Designing a nanobody against a methylated-DNA–protein-cysteine methyltransferase domain

A binder at this site had to cover hydrophobic side chains set among charges of both signs. The mostly helical surface placed leucine, methionine and tryptophan near acidic and basic residues, which are costly to bury without polar partners. The target was a methylated-DNA-[protein]-cysteine S-methyltransferase DNA binding domain-containing protein from Bacillota.

Target sequence: MNAFTKNAVEIIQSIPEGKVMTYGQIAALAGSPRGARQVVRILHSMSRKYKLCWHRVVSAQGKISIKDEEGYRLQIMLLQDEGVVVTNDGYVDLQQYGA

Starting nanobody: QVQLVESGGGLVQAGDSLRLSCAASGRTSSIYLRGWFRQALGKEREFVAVITWRGGYTYYTDSVKGRFTISRDNAKNTVYLQMNSLKPEDTAVYYCARKDPYFDSHLHSTEDYDYWGQGTQVTVSS

Predicted structure:
Amino acid sequence: MNAFTKNAVEIIQSIPEGKVMTYGQIAALAGSPRGARQVVRILHSMSRKYKLCWHRVVSAQGKISIKDEEGYRLQIMLLQDEGVVVTNDGYVDLQQYGA
Amino acid sequence: QVQLVESGGGLVQAGDSLRLSCAASGRTSSIYLRGWFRQALGKEREFVAVITWRGGYTYYTDSVKGRFTISRDNAKNTVYLQMNSLKPEDTAVYYCARKDPYFDSHLHSTEDYDYWGQGTQVTVSS
């Protein structure tokens, strides 16, 4: 596991319940500000093995951007269950819920 | 360890109602999803409904939406499935299950559920 991936995994593991981070925020903290797509790939392939709470990661401006309807609904349900407000348009207020 | 025990199955006529229960023991976390699957004779186990533990947010498969209601009683560590307007095609063994939130899969994927009950038979005659 390269250094960026190891850092990203640790950062995602550290997101507290009821808080979110963006893909870009994680990439920047992991050492590559332009690595947001790599963070998406890490979440897709490694969440089960490393117990990553993928539902706590949102796109820029707090958008839930999963294209798959079931995945989209599941992310919203998991966030709501943690006390995170999600708007009808699929946004999370990063000033209130950003880690 | 977690054990899930279903009850409430039986033989009913089309149009009847039936309520299934799923009691859990040994539960230690509120972040898990609880759900129901069903398996008709000769078919794959299929997703029915799921509920989040704390907030009670629900999701249903299309064929039961409006007829089935999943609910929970946190004090009894029990999940219910209220089945109204039953049809012969609802005939199946009903299983309750618990989903780990760390698995980034569809709700229909049985491999993401780490504990299962033994099943309870529901038979709906026409």

All structures and effects on binding came from computation, not from measurement. Numbering is sequential along each chain and follows no antibody scheme.

In the starting model, the nanobody's CDR2 lay against the target helix bearing Met77 and Asp81 and reached Glu17 in a loop. CDR3 met the target's Arg48, the loop from Lys51 to Trp54, and Glu70 and Leu74. Each mutant was made from the running best, initially this nanobody, and compared with it.

The first mutant combined Arg54→Pro and Tyr59→Val in CDR2 with Lys99→Tyr in CDR3, and predicted affinity fell steeply. Arg54 had formed a salt bridge with target Glu17 and a backbone hydrogen bond with target Asp81, while Tyr59 had rested on the target's Glu70, Arg73 and Met77. Lys99 had only grazed target Leu74. The mutant could not be placed reliably, so the lost charge and aromatic surface were only plausible causes.

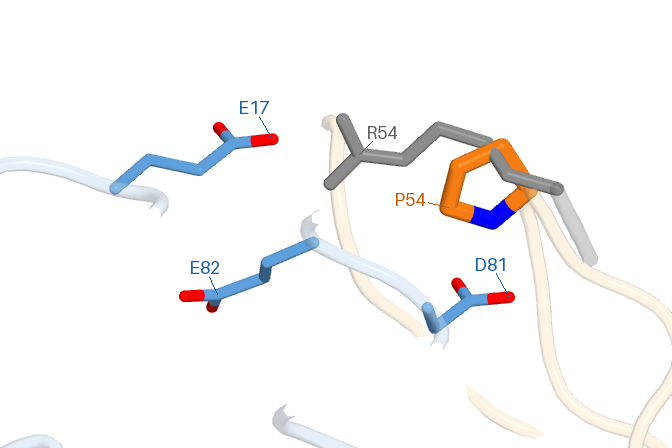
Arg54→Pro near target Glu17, Asp81 and Glu82, with the old side chain gray, the new one orange and target residues blue. Only one of the repeated predictions is pictured each time, with dashes for its possible hydrogen bonds; the text counts only contacts that most of the models share.

Thr58→Met and Tyr59→Pro in CDR2, together with Phe103→Met in CDR3, left predicted affinity about where it was. Positions 58 and 59 made no lasting contact, but Met103 stayed against target Arg48 and added a backbone hydrogen bond to target Trp54. At target Asp81, the binder's Ser30 and Trp53 took over from Thr52. Gains may have offset losses, and the changes were not kept.

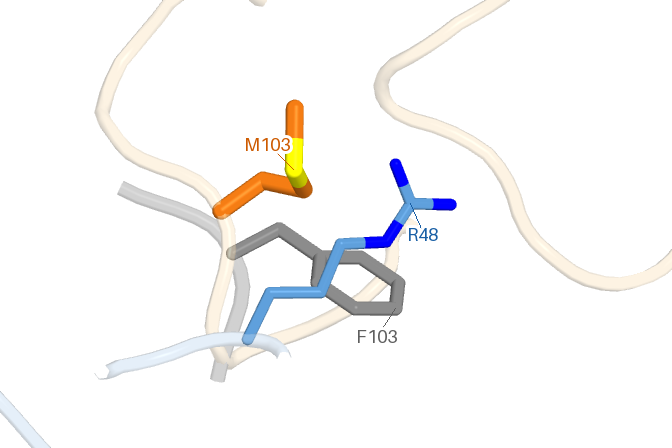
Phe103→Met beside target Arg48.

His106→Arg in CDR3 was expected to make little difference. The histidine had only brushed the target's Asp68 and Glu70. The arginine formed no salt bridge with either acid and instead lay near the like charge of target Arg48, apparently at little net cost. The starting design remained the running best.

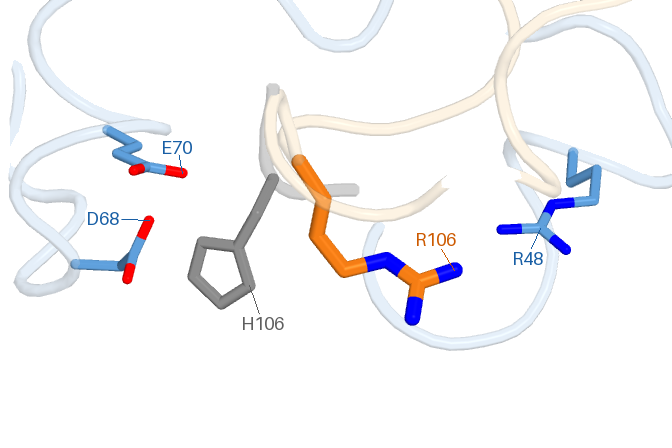
His106→Arg with target Arg48, Asp68 and Glu70.

With Arg54→Lys and Thr58→Ala in CDR2 and Phe103→Leu in CDR3, predicted affinity rose. Lys54 preserved the salt bridge to target Glu17 and the backbone bond to target Asp81, and Ala58 remained at the fringe of target Met77. Leu103 lay against target Arg48 and gained a backbone hydrogen bond to target Trp54. No single change could be credited, and all three entered the running best.

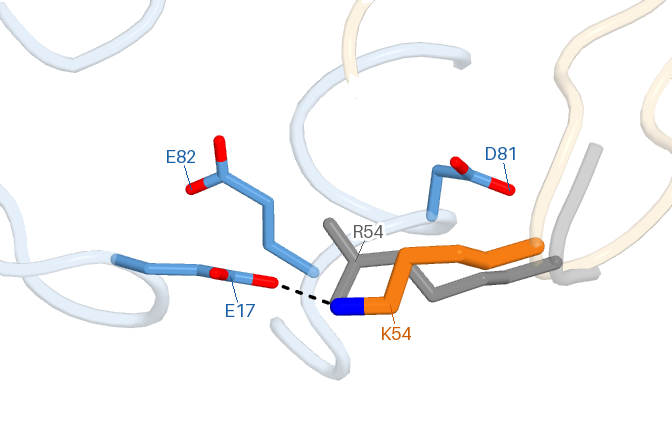
Arg54→Lys near target Glu17, Asp81 and Glu82.

Tyr102→Asp in CDR3 was expected to hurt binding. Both side chains lay along the target's Lys51, Leu52 and Cys53, so the contact partners alone did not explain the result. A broad aromatic ring probably covered this loop better than a small carboxylate, which is also harder to strip of water.

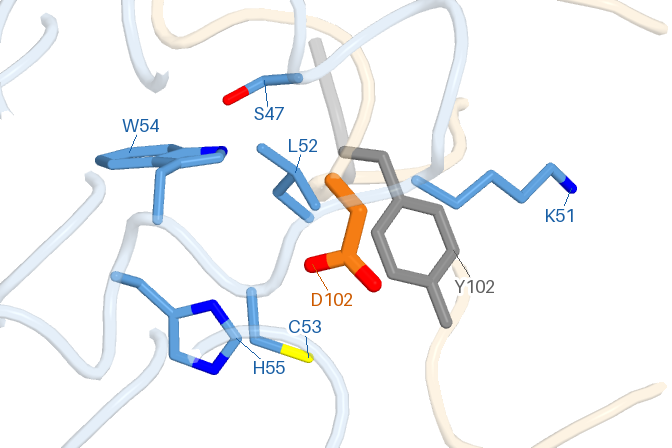
Tyr102→Asp beside target Ser47 and the loop from Lys51 to His55.

The CDR2 change Trp53→Asn lowered predicted affinity. Old and new residues alike made only glancing contact with target Asp81. Elsewhere, binder Lys54 settled against that aspartate and binder Leu107 left target Glu70. These shifts offered no clear explanation, though the bulky tryptophan may have supported the shape of its own loop.

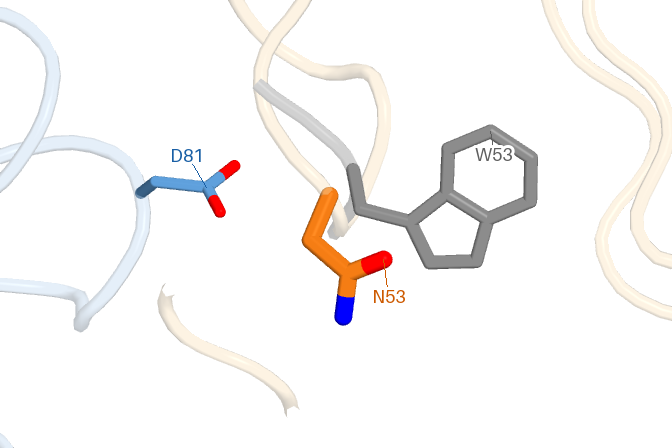
Trp53→Asn next to target Asp81.

Thr52→Ile and Tyr57→Phe in CDR2 came with Tyr102→Ile in CDR3, and together they were expected to hurt badly. No dependable complex emerged. Thr52 had touched target Met77 and hydrogen-bonded to target Asp81, a bond that an isoleucine side chain cannot make. Tyr57, over the target's Met77, Gln80 and Asp81, also lost its hydroxyl, and position 102 lost its ring. Any of these could have contributed.

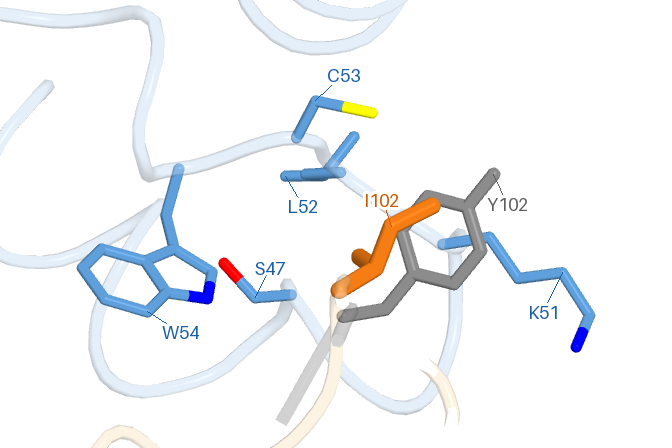
Tyr102→Ile, overlaid on the earlier complex, with target Ser47 and Lys51 through Trp54.

When Tyr59→Ala was made alone in CDR2, predicted affinity fell. The tyrosine had spanned the target's Glu70, Arg73 and Met77, whereas alanine reached only Met77. Binder Pro101 also parted from target Leu78, and binder Leu107 from target Glu70. The ring seemed useful for covering successive helical turns, although the earlier mutant containing Pro59 suggested that other changes could make up for its loss.

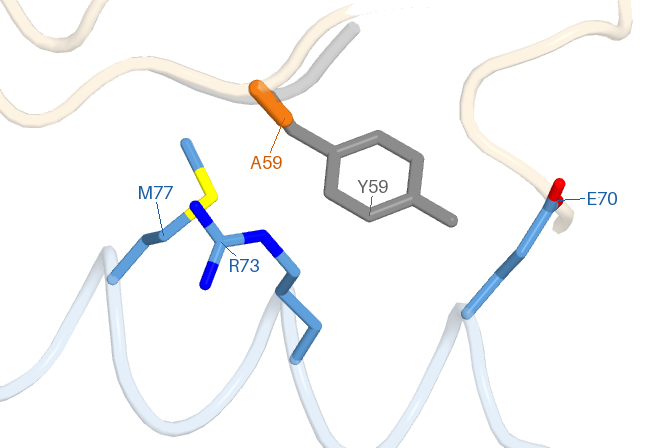
Tyr59→Ala with target Glu70, Arg73 and Met77.

Lys54→Ser in CDR2 brought a large fall in predicted affinity. Serine kept the backbone bond to target Asp81 and added a side-chain hydrogen bond there, but the salt bridge to target Glu17 disappeared. The binder's Gly55, Pro101 and Tyr102 also lost contacts with the target's Asp81, Leu78 and Cys53, respectively. A short hydroxyl group apparently could not replace a long, positively charged side chain.

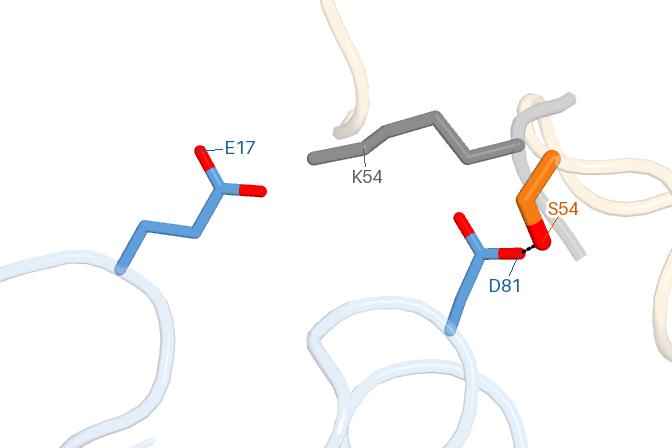
Lys54→Ser with target Glu17 and Asp81.

A mutant carrying Ile31→Thr in CDR1, Trp53→Ser in CDR2 and Tyr102→Gly in CDR3 was expected to hurt binding greatly. Position 31 lost a faint contact with target Cys53, while Ser53 gained hydrogen bonds to target Asp81. Gly102 no longer covered the target's Lys51 to Cys53, and binder Leu103 shifted from target Arg48 to Leu43. The result fitted the earlier losses at binder positions 53 and 102 without separating their effects.

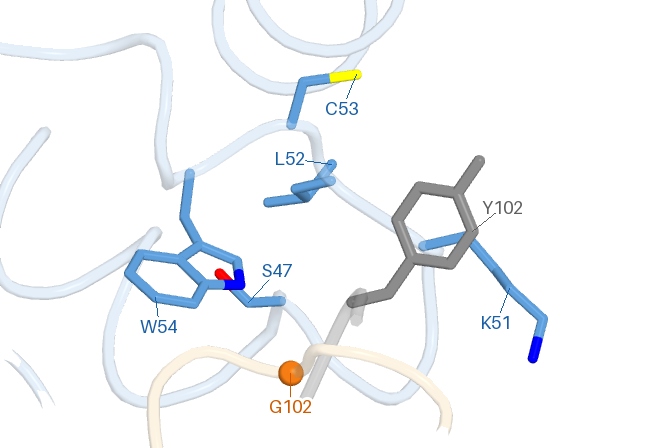
Tyr102→Gly beside target Ser47 and Lys51 through Trp54.

After the adjacent CDR2 changes Lys54→Arg, Gly55→Leu and Gly56→Glu, predicted affinity dropped sharply. The binding geometry became uncertain. Previously, the backbones of Lys54 and Gly55 had bonded to target Asp81, with Gly56 close by. Arginine had already served at position 54, so likelier causes were stiffening the loop by replacing both glycines, or bringing a carboxylate toward an acidic patch.

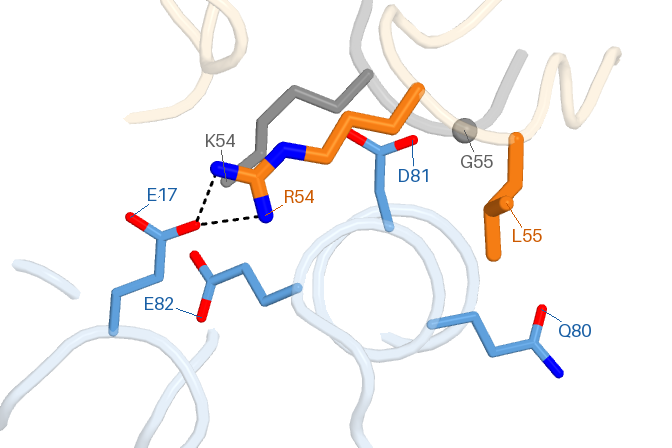
Lys54→Arg and Gly55→Leu near target Glu17, Gln80, Asp81 and Glu82.

The CDR3 reversion Leu103→Phe had no clear effect on predicted affinity. Phenylalanine kept both the contact with target Arg48 and the backbone bond to target Trp54, so that bond did not require leucine. The earlier gain therefore probably owed more to Lys54 or Ala58 in the binder. Leu103 stayed in the running best.

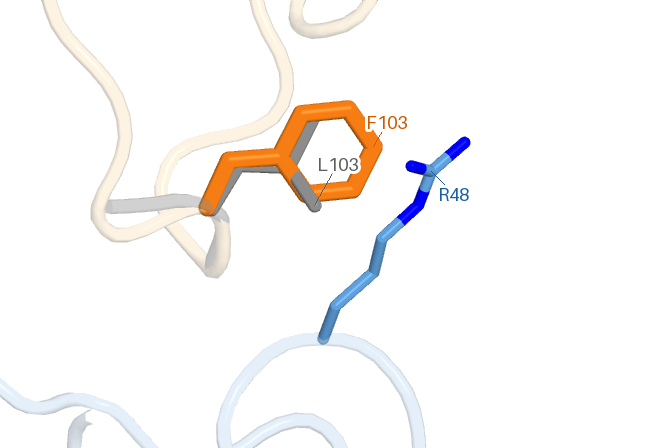
Leu103→Phe beside target Arg48.

Combining Tyr57→Ser in CDR2 with Pro101→Met and Leu103→Pro in CDR3 sent predicted affinity far lower. There was no trustworthy model of the new contacts. Serine lacked the ring that had covered the target's Met77, Gln80 and Asp81. The backbones of Pro101 and Leu103 had bonded to target Trp54, and moving the proline may have distorted that stretch of CDR3.

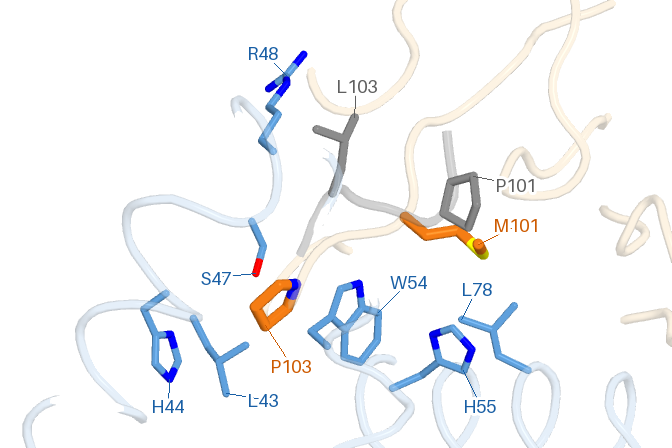
Pro101→Met and Leu103→Pro among target residues including Arg48, Trp54 and Leu78.

His108→Thr in CDR3 was expected to help. Histidine had hydrogen-bonded to target Glu70, and threonine did so too while fitting against it and adding a backbone bond. Binder Asp104 gained contact with target Trp54 and binder Leu107 with target Arg73, although the binder's Tyr57, Pro101 and Tyr102 gave up some packing. The smaller side chain may have let the backbone approach the carboxylate. This mutant became the running best.

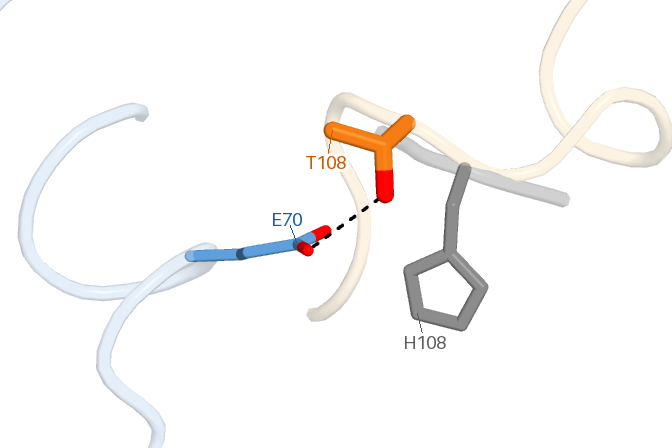
His108→Thr next to target Glu70.

With Asp104→Gly in CDR3, predicted affinity held about steady. Glycine gave up the contact with target Trp54, but neighboring binder Ser105 took it over. Binder Tyr102 regained target Cys53, while the salt bridge from binder Asp100 to target Arg48 was lost. The loop seemed able to trade contacts here, and the change was not carried forward.

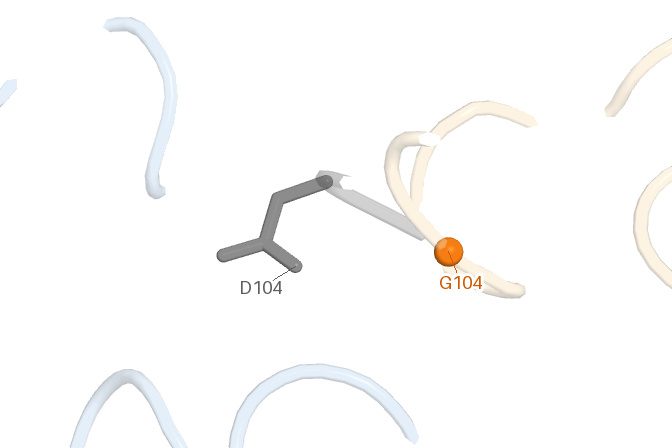
Asp104→Gly, with the old binder overlaid on the new pose and no target residue near enough to draw.

Lys54→Ser in CDR2, joined by Leu103→Pro and Leu107→Val in CDR3, was expected to hurt severely. No reliable binding arrangement was found. Lys54 had paired with target Glu17, Leu103 had met target Arg48, and Leu107 had lain on the target's Arg73 and Leu74 with its backbone bonded to Glu70. Since Ser54 alone had caused a large predicted loss, little could be inferred about the other two changes.

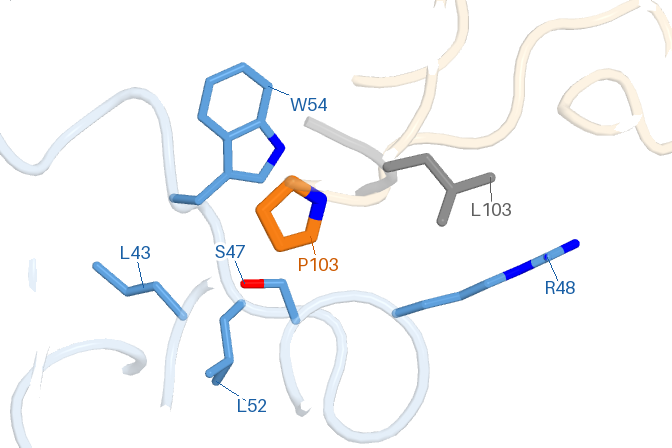
Leu103→Pro, overlaid on the earlier complex, near target Leu43, Ser47, Arg48, Leu52 and Trp54.

Lys54→Asn in CDR2 reduced predicted affinity. The backbone bond to target Asp81 survived, and the only contact lost was the salt bridge to target Glu17. Taken with the serine mutant, this was the clearest sign that position 54 needed a positive charge and that polarity alone was insufficient.

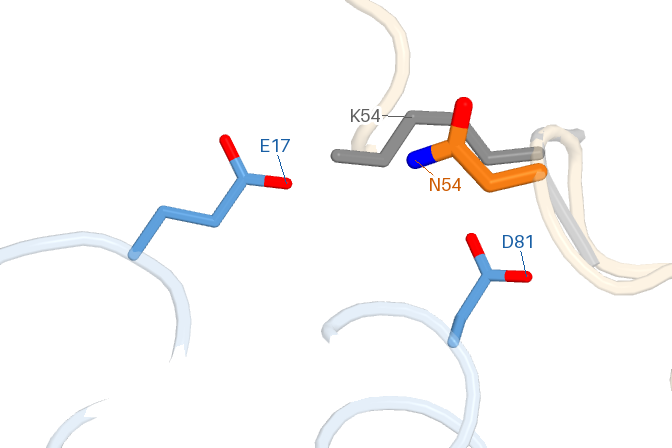
Lys54→Asn with target Glu17 and Asp81.

For Thr52→Lys in CDR2 with Asp100→Ser and Asp104→Tyr in CDR3, the fall in predicted affinity was large. The complex was too uncertain to interpret. Thr52 had fitted against the target's Met77 and Asp81, Asp100 had formed a salt bridge with target Arg48, and Asp104 had touched target Trp54. Crowding by the larger residues or loss of the charge pair could have been responsible.

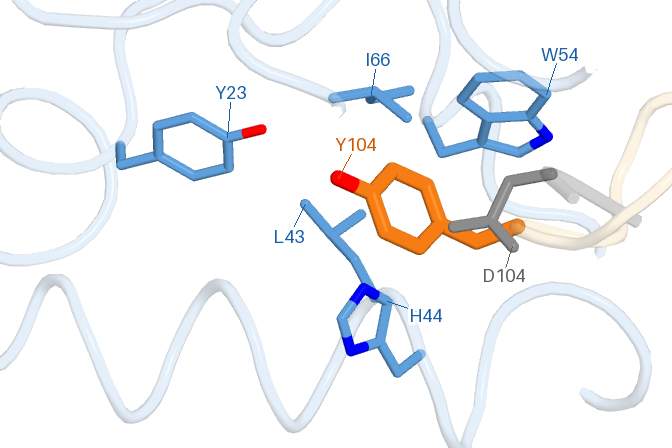
Asp104→Tyr among target Tyr23, Leu43, His44, Trp54 and Ile66.

Gly55→Arg in CDR2 raised predicted affinity. Arginine retained glycine's backbone hydrogen bond to target Asp81, added a bond to that residue's backbone, and lay against it, as binder Lys54 now did too. No new salt bridge appeared, but a positively charged hydrogen-bond donor plausibly suited the acidic end of this helix, where backbone carbonyls tend to be exposed. The change was kept.

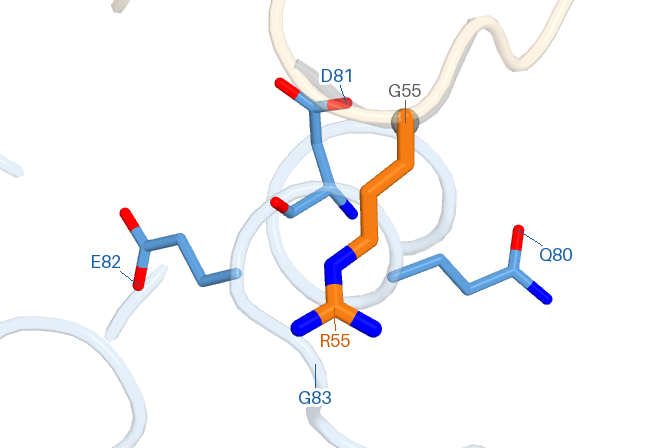
Gly55→Arg near target Gln80, Asp81, Glu82 and Gly83.

That mutant was the best design overall, with predicted affinity far above that of the starting nanobody and a confidently modelled interface. It carried Arg54→Lys, Gly55→Arg, Thr58→Ala, Phe103→Leu and His108→Thr.

Final nanobody: QVQLVESGGGLVQAGDSLRLSCAASGRTSSIYLRGWFRQALGKEREFVAVITWKRGYAYYTDSVKGRFTISRDNAKNTVYLQMNSLKPEDTAVYYCARKDPYLDSHLTSTEDYDYWGQGTQVTVSS

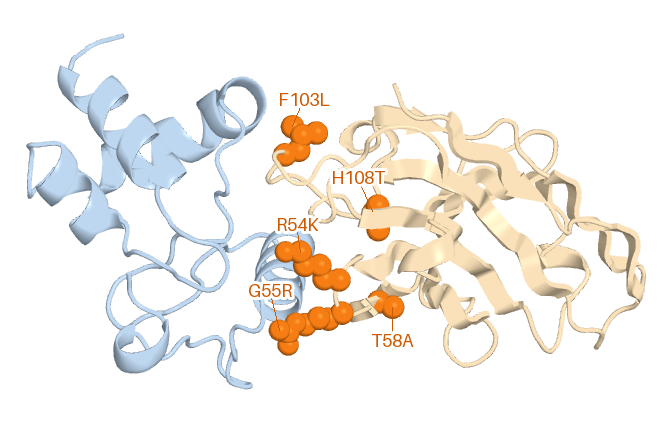
The whole final complex, with the target pale blue, the binder pale orange and side chains that differ from the start shown as orange spheres.

The predictions favored a binder that answered the target's acids with well-placed charges and hydrogen-bond donors. In CDR2, this meant a long basic residue at position 54 to reach target Glu17, with arginine at 55 and the small, hydroxyl-bearing Thr52 engaging target Asp81. In CDR3, threonine at 108 was preferred to histidine for holding target Glu70 through both side chain and backbone.

Between these polar anchors, the predictions favored aromatic cover, with binder Tyr102 on the target's Lys51 and Leu52 and binder Tyr59 on its Arg73 and Met77. Binder Trp53 was worth keeping despite little direct contact. The binder's Tyr57, Asp100, Pro101 and Leu107 also contributed contacts, though, like Thr52, they were never changed alone. Position 103 accepted leucine or phenylalanine, and positions 104 and 106 each tolerated a substitution.

The changes to avoid were neutral residues at binder position 54 and small replacements for the aromatics at 53, 59 and 102. Proline at 103, bulk at 52 and an acid at 56 were also suspect, but only on the evidence of mutants with several changes.